Side-chain substitutions in a nanobody against a thioesterase domain

The target was a thioesterase domain-containing protein from Alphaproteobacteria.

Target sequence: MTEKSAFTLLHPLRVRWAECDAQGIVFNVNYFLYFDVGMTEWLRALGFGGGAMLEFYTVHAEADYKGSARFDEMIHIGMRCARLGRTSMTLEAAIFRGDDVLTQGKLVYVHAEPKTQTKTPLPEDFVARVLEFEKTAPERG

Starting nanobody, numbered sequentially along the chain: EVQLVESGGGLVQAGGSLRLSCVASGITSSFPRAAWYRQPPGNERDWVATIYEDYTYYADSVKGRFTVSRDNAKNTLYLQMNSLEPEDTATYYCWDIKHRIWGQGTLVTVSS

Modelled complex:
């Protein structure tokens, strides 16, 4: 069971018409947009947003749909690091309405040199910051 | 109640070495996840080094010169600082990651 308390980053978002079908239900692909919003805000909270942004490439993303969000509902996007590898990391995402989990996500990112797109180790200051930020310790390796 | 006490600071000439200690009390187990920070006069605290279980991490400005280590039997965190530069002048603090507590700091002054 994904618990809201496991997430240091919880980003509030009010569902907009652009994300919904004709009945006002969020279309399933737009949960990946929400995950991307969460990733961006997670990096910002760590001090790596904007001009300090690191180059991460998504190599895997999955979602498990548990319930539906509707137009004009307030949701919270939870994002946490579950695993830190040498050049990669795994983030867990969850979309909450109140304490109810609507969607769960797992995203794998690889750090890469921008000009060559060659995999490169996660910067040590970034890793140290993640280790201090997360309530639940990420796995190593 | 967990408390951290740093020691080992002082005045040293550029190129010299110091070893800082941080002793944890009130903890029934070792503190396997800890960090060193420093605050130069009139500036914000900067991250220096982290020890996280069997892993160590260093800021670029100190890599190769500073070494973080731990003695679990003594509940003590160490920072060995070699090849000191005037820019290393700061109050050094240890940080317990799990309990989110700071020590009171130890002043290091590096003269040119």
């Amino acid at each position: 069971m994904t618990e809201k308390s496991a997430f240091t980053l919880l980003h509030p978002l009010r569902v907009r018409w652009a994300e919904c079908d004709a009945q006002g239900i969020v279309f399933n692909v737009n949960y990946f947009l929400y995950f991307d919003v969460g990733m961006t805000e997670w990096l910002r909270a760590l001090g790596f947003g904007g001009g300090a942004m690191l180059e991460f490439y998504t190599v895997h993303a999955e979602a498990d749909y548990k319930g539906s969000a509707r137009f004009d509902e307030m949701i919270h996007i939870g994002m946490r690091c579950a695993r830190l590898g040498r050049t990669s990391m795994t983030l867990e995402a969850a979309i909450f309405r109140g304490d109810d989990v609507l969607t769960q996500g797992k995203l794998v990112y690889v750090h890469a040199e921008p000009k060559t797109q060659t995999k490169t180790p996660l910067p040590e200051d970034f890793v140290a910051r993640v280790l201090e930020f997360e309530k639940t310790a990420p796995e190593r390796g | 109640e967990v408390q951290l006490v740093e020691s080992g600071g002082g005045l040293v000439q550029a190129g010299g070495s110091l070893r800082l200690s941080c002793v944890a009390s009130g903890i029934t187990s070792s503190f396997p996840r800890a960090a060193w920070y420093r605050q130069p006069p009139g500036n914000e605290r900067d991250w220096v080094a982290t020890i996280y279980e069997d892993y160590t991490y260093y800021a670029d400005s100190v890599k190769g010169r500073f070494t973080v280590s731990r003695d679990n039997a003594k509940n003590t965190l160490y920072l060995q600082m070699n090849s000191l530069e005037p820019e290393d002048t700061a109050t050094y603090y240890c940080w317990d990651i799990k309990h989110r507590i700071w020590g009171q700091g130890t002043l290091v002054t590096v003269s040119s």

Every structure and binding outcome here was predicted by computation, and none was measured.

The first design put glycine in place of the nanobody's Ser30 and arginine in place of Glu53, in binding loops CDR1 and CDR2 respectively. Neither original residue touched the target steadily. In silico, affinity fell far below that of the parent, the best design so far. The variant could not be placed reliably on the target, a result the original contacts did not explain.

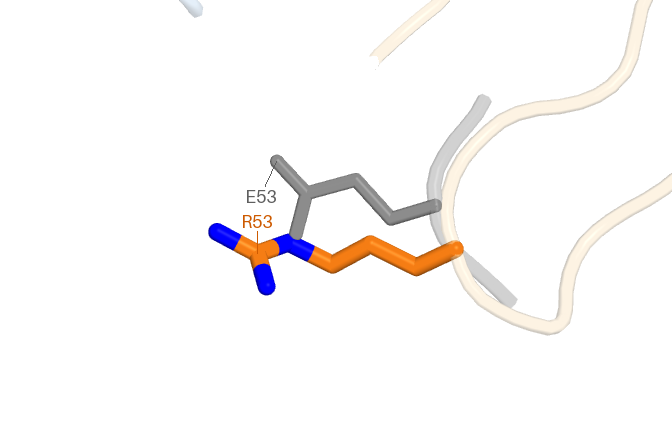
Arginine (orange) in place of Glu53 (gray), overlaid on the parent's pose, with no target residue (blue in these close-ups) near enough to draw. Dashes in these pictures mark polar contacts in a single prediction; the description keeps to bonds found in a majority of the models.

The second design had leucine in place of Tyr52 and serine in place of Tyr55, both in CDR2. Tyr52 had rested against the target's Leu131 and Ala137, and Tyr55 against its Arg140. The variant showed greatly reduced predicted binding. No dependable complex emerged; losing both rings may have removed too much contact surface.

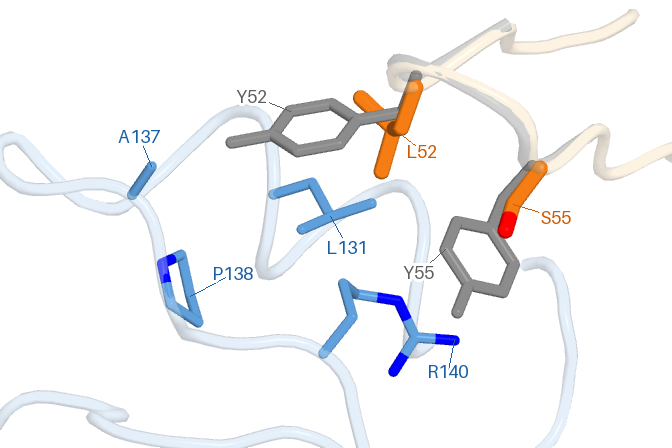
Leucine at 52 and serine at 55, overlaid on the parent's pose near target Leu131, Ala137, Pro138 and Arg140.

Next came glutamate in place of Asp54, which had no lasting contact, and aspartate in place of Tyr55, which lay against the target's Arg140. So edited, the nanobody was expected to bind more strongly. Glu54 stayed free, but Asp55 formed a salt bridge with Arg140, which now also engaged the nanobody's Glu53 and Tyr52. Charge pairing probably suited this arginine better than the ring at 55 had, although neither substitution was tested alone. This design became the parent.

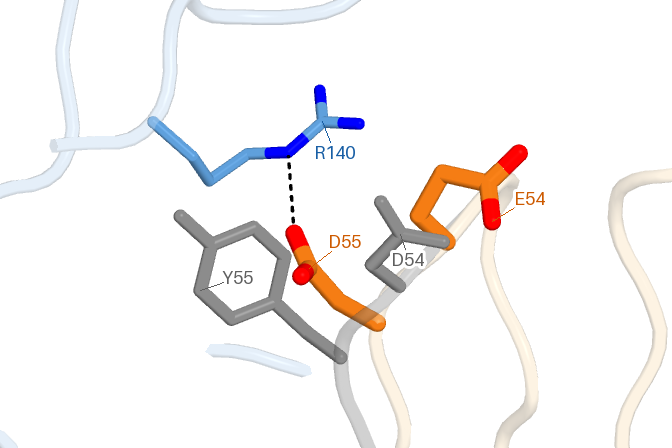
Glutamate at 54 and aspartate at 55, with target Arg140.

Valine was then tried in place of Ala35, a CDR1 residue that only grazed the target's Glu132. There was reason to expect weaker binding. Val35 and the nanobody's Trp95 both settled against Glu132, while Tyr52 lost touch with the target's Ala137. The branched side chain may have nudged the interface out of its better fit.

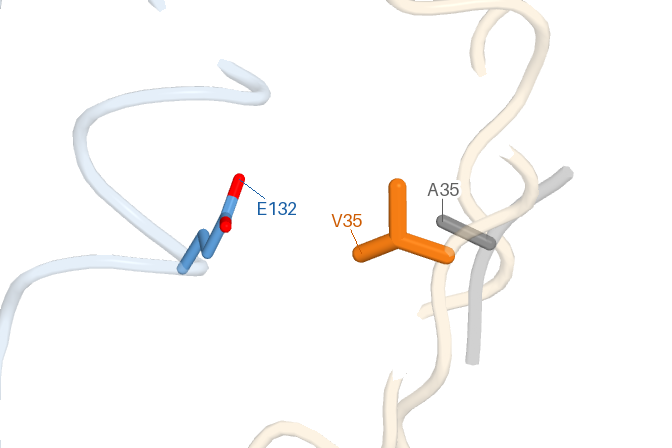
Valine in place of Ala35, with target Glu132.

Another design combined arginine in place of Glu53, now paired with the target's Arg140, and aspartate in place of Lys98, a CDR3 residue without steady contacts. For this pair, predicted binding was far lower. The binding mode became uncertain. Arginine at 53 would replace attraction to Arg140 with repulsion, a plausible cause that this design could not isolate.

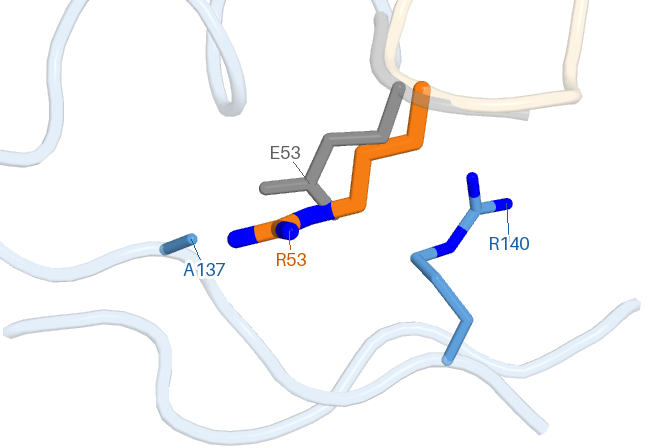
Arginine in place of Glu53, with target Ala137 and Arg140.

Tryptophan in place of Tyr52 enlarged a ring that sat against the target's Leu131, Ala137 and Arg140. In silico, affinity declined steeply relative to the parent. No trustworthy pose was found, suggesting that this space between helix and loop could not accommodate the larger indole.

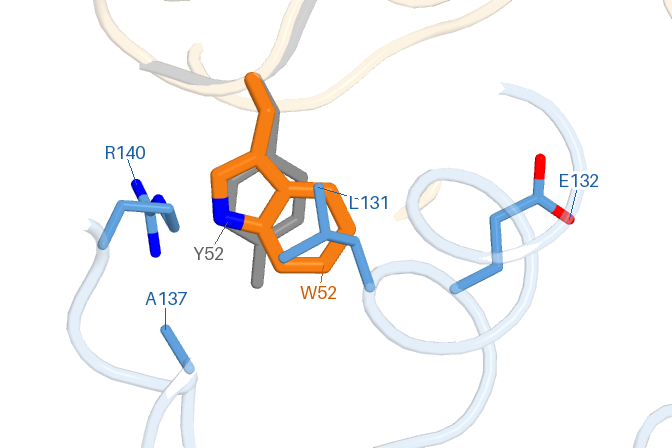
Tryptophan at 52, overlaid on the parent's pose near target Leu131, Glu132, Ala137 and Arg140.

The following design had valine in place of Arg33, which brushed the target's Ala137 from CDR1, and aspartate in place of Glu53, the partner of Arg140. It showed much poorer modelled binding, and its position on the target was unresolved. Aspartate kept the charge but, being one carbon shorter, may not have reached Arg140. The loss of Arg33 could equally have been responsible.

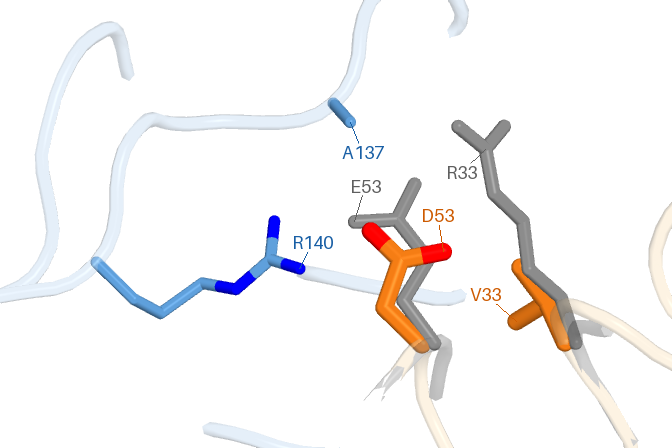
Valine at 33 and aspartate at 53, overlaid on the parent's pose near target Ala137 and Arg140.

Phenylalanine in place of Tyr52 was paired with glutamine in place of Glu53. Both original residues contacted the target's Arg140, and Tyr52 also met Leu131 and Ala137. With these substitutions, the nanobody was predicted to bind less strongly.

The pose shifted. Phe52 lay against the target's Leu131, Thr136, Ala137 and Pro138, while Gln53 only skimmed Lys135 and Ala137. The nanobody's Arg33 gained hydrogen bonds to the backbone of Leu131, Glu132 and Glu134. However, its Tyr37 lost a hydrogen bond to Glu132, Trp47 left Asp125, and Tyr57 left Glu124. Removing the hydroxyl and the charge together apparently released the hold on Arg140, and the new contacts did not compensate.

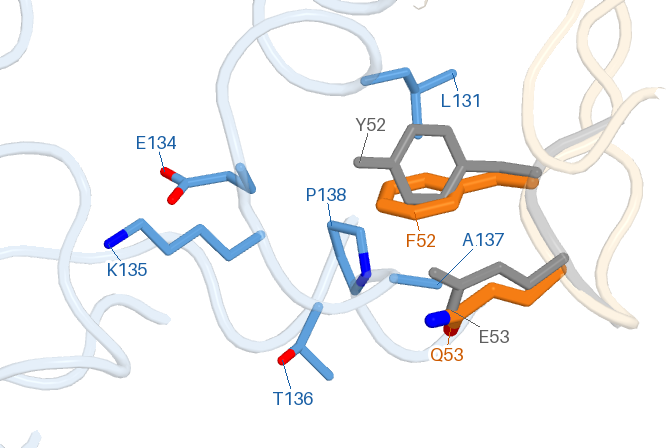
Phenylalanine at 52 and glutamine at 53, with the parent overlaid on the new pose near target Leu131 and Glu134 through Pro138.

Aspartate in place of Lys98, which had no steady target contact, was then tried alone. The calculations gave reason to expect stronger binding. Asp98 made no steady contact either, so direct interactions did not explain the gain. This design became the parent, and it pointed to Arg53 as the likely problem when the two substitutions had been combined.

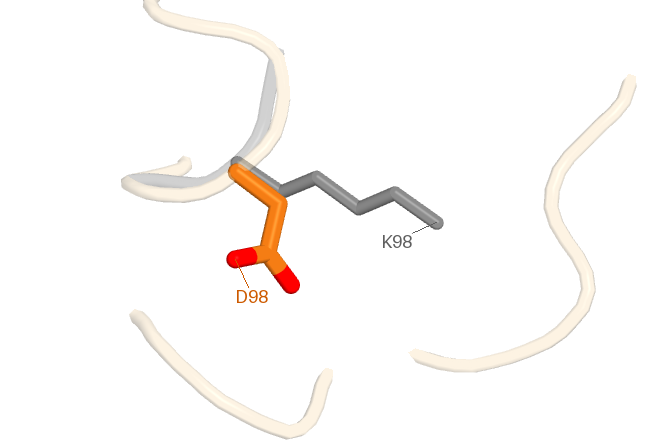
Aspartate in place of Lys98, with no target residue near enough to draw.

Also in CDR3, isoleucine went in place of Arg100, which hydrogen-bonded to the backbone of the target's Glu132. Predicted binding was much lower, and no convincing complex formed. An isoleucine side chain cannot donate a hydrogen bond, so a polar anchor near the end of the target's helix was probably lost.

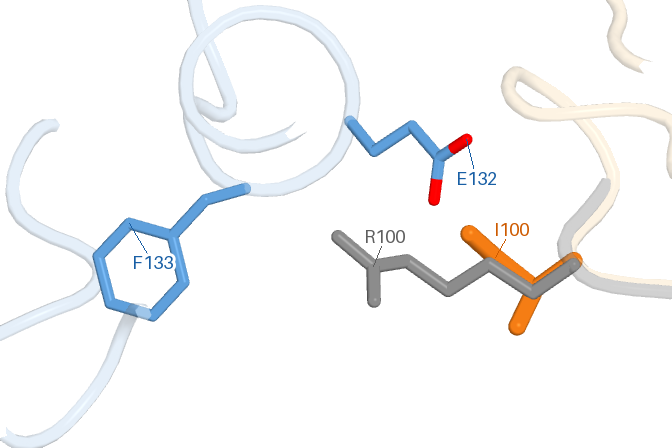
Isoleucine at 100, overlaid on the parent's pose near target Glu132 and Phe133.

Glycine in place of Ser29 altered a CDR1 position with no lasting target contact. In silico, affinity was about on par with the parent's. Gly29 likewise stayed clear of the target, which probably explained the tolerance. The parent kept its serine.

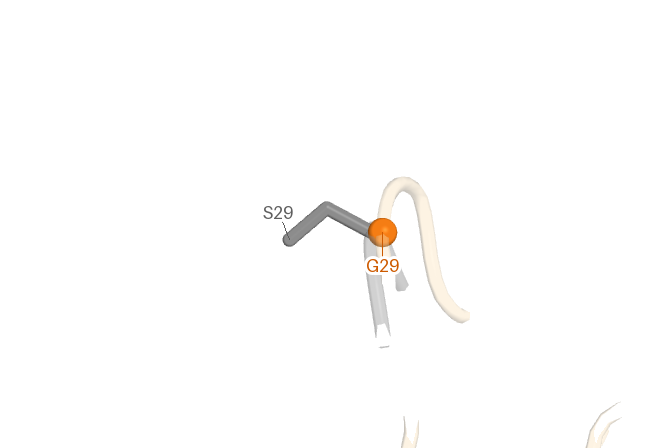
Glycine in place of Ser29, with no target residue near enough to draw.

Lysine in place of Glu53 changed only the residue salt-bridged to the target's Arg140 from that position. The variant showed sharply reduced computed binding and could not be positioned with confidence. Here the effect belonged to position 53 alone, and most likely came from setting a positive charge beside the arginine.

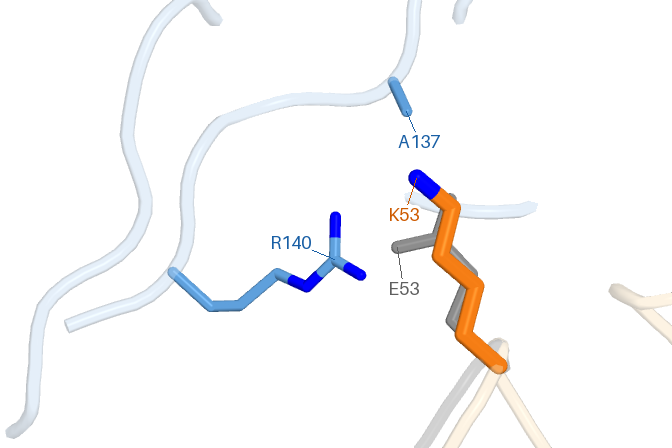
Lysine at 53, overlaid on the parent's pose near target Ala137 and Arg140.

Lysine in place of Glu53, again removing that bridge, was next combined with glycine in place of the non-contacting Ser30. This nanobody was expected to bind far less strongly. Its pose was also uncertain, and any added flexibility in CDR1 evidently did not offset the charge reversal.

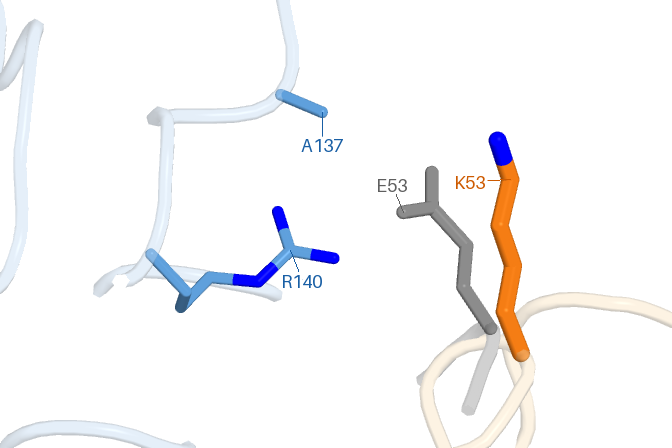
Lysine in place of Glu53, overlaid on the parent's pose beside target Ala137 and Arg140.

A further design joined lysine in place of the bridging Glu53 with tyrosine in place of His99, a CDR3 residue lacking steady contacts. There was reason to expect much weaker binding. No reliable arrangement was found. Since Lys53 had been enough to cause this alone, little could be learned about Tyr99.

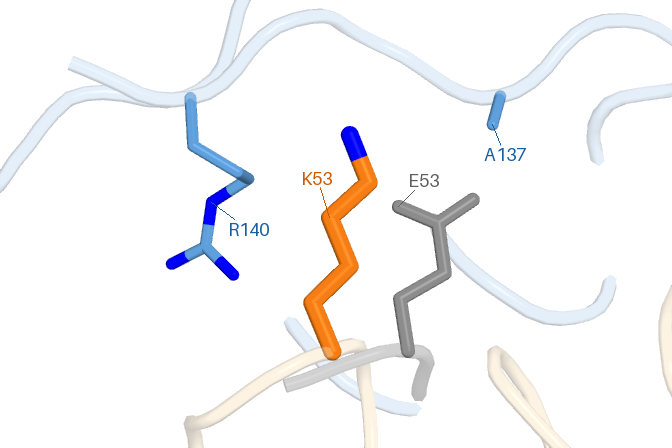
Lysine in place of Glu53, with target Ala137 and Arg140.

Leucine in place of Tyr57 came together with histidine in place of Tyr58, both in CDR2. Tyr57 had covered the target's Glu124, Val127 and Leu131, and the backbone of Tyr58 had hydrogen-bonded to Glu124. For this pair, modelled binding was far lower.

His58 kept the hydrogen bond, which needed no particular side chain. Leu57 touched the target's Glu124, Val127 and Ala128 but not Leu131, and the nanobody's Tyr52 and Glu53 both lost Arg140. The ring at 57 may have helped to align CDR2, though a contribution from His58 could not be excluded.

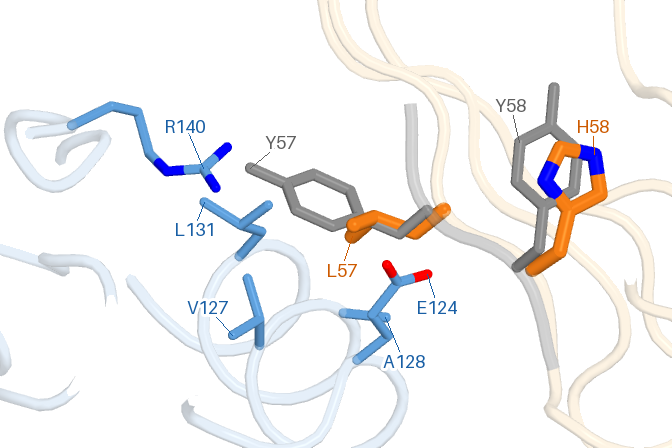
Leucine at 57 and histidine at 58, with target Glu124, Val127, Ala128, Leu131 and Arg140.

Glycine was tried in place of Pro32, a CDR1 residue with no steady contact. In silico, affinity roughly matched the parent's. Gly32 made no contact either, suggesting that the interface did not depend on proline's rigidity here. The substitution was not carried forward.

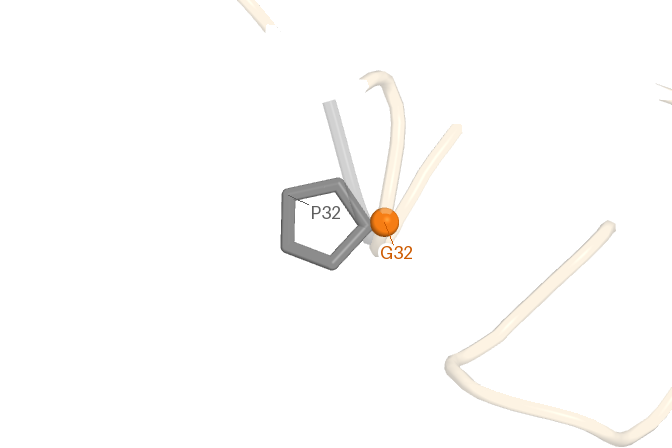
Glycine in place of Pro32, with no target residue near enough to draw.

Proline in place of Asp55 replaced a residue salt-bridged to the target's Arg140. The variant showed greatly reduced predicted binding, with no well-defined pose. Lost charge alone seemed an incomplete explanation, since the starting design had docked with tyrosine here. Proline may also have distorted the CDR2 turn.

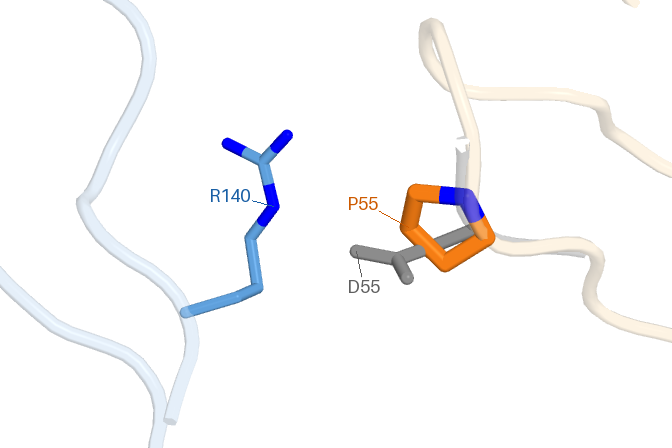
Proline at 55, overlaid on the parent's pose near target Arg140.

The best design overall therefore had glutamate in place of Asp54, aspartate in place of Tyr55 and aspartate in place of Lys98. It had a confidently modelled interface and was predicted to bind far better than the starting nanobody.

Final sequence: EVQLVESGGGLVQAGGSLRLSCVASGITSSFPRAAWYRQPPGNERDWVATIYEEDTYYADSVKGRFTVSRDNAKNTLYLQMNSLEPEDTATYYCWDIDHRIWGQGTLVTVSS

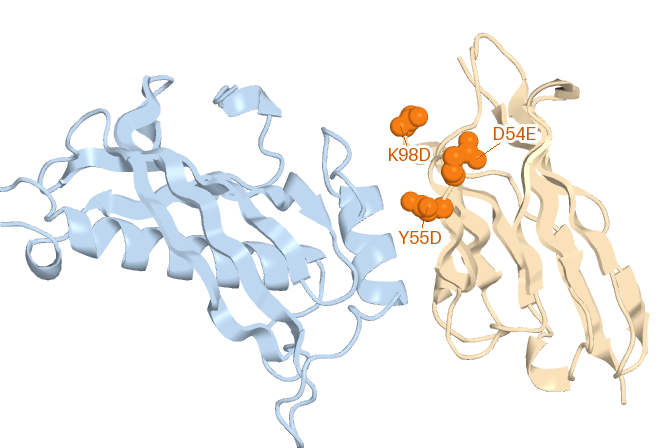
The final complex, with the target pale blue, the nanobody pale orange and the substituted side chains as orange spheres.

For this target, the predictions favored acidic side chains facing its loop residue Arg140, namely the nanobody's Glu53 and Asp55. They favored keeping Tyr52 and Tyr57 against the hydrophobic patch of target Val127, Leu131 and Ala137, a small residue at nanobody position 35, and Arg100 as a hydrogen-bond donor to the target's Glu132 backbone. Aspartate at 98 was preferred to lysine without touching the target.

The rest of the interface lay along the target's helix, with the nanobody's Tyr37 and Ile97 at Glu132, Trp47 across Glu124, Asp125 and Ala128, and Lys63 and the Tyr58 backbone at Glu124. Those four side chains were never varied. The predictions argued against a positive charge at 53, tryptophan at 52, proline at 55, isoleucine at 100 and valine at 35, and against substitutions that pulled CDR2 away from Arg140.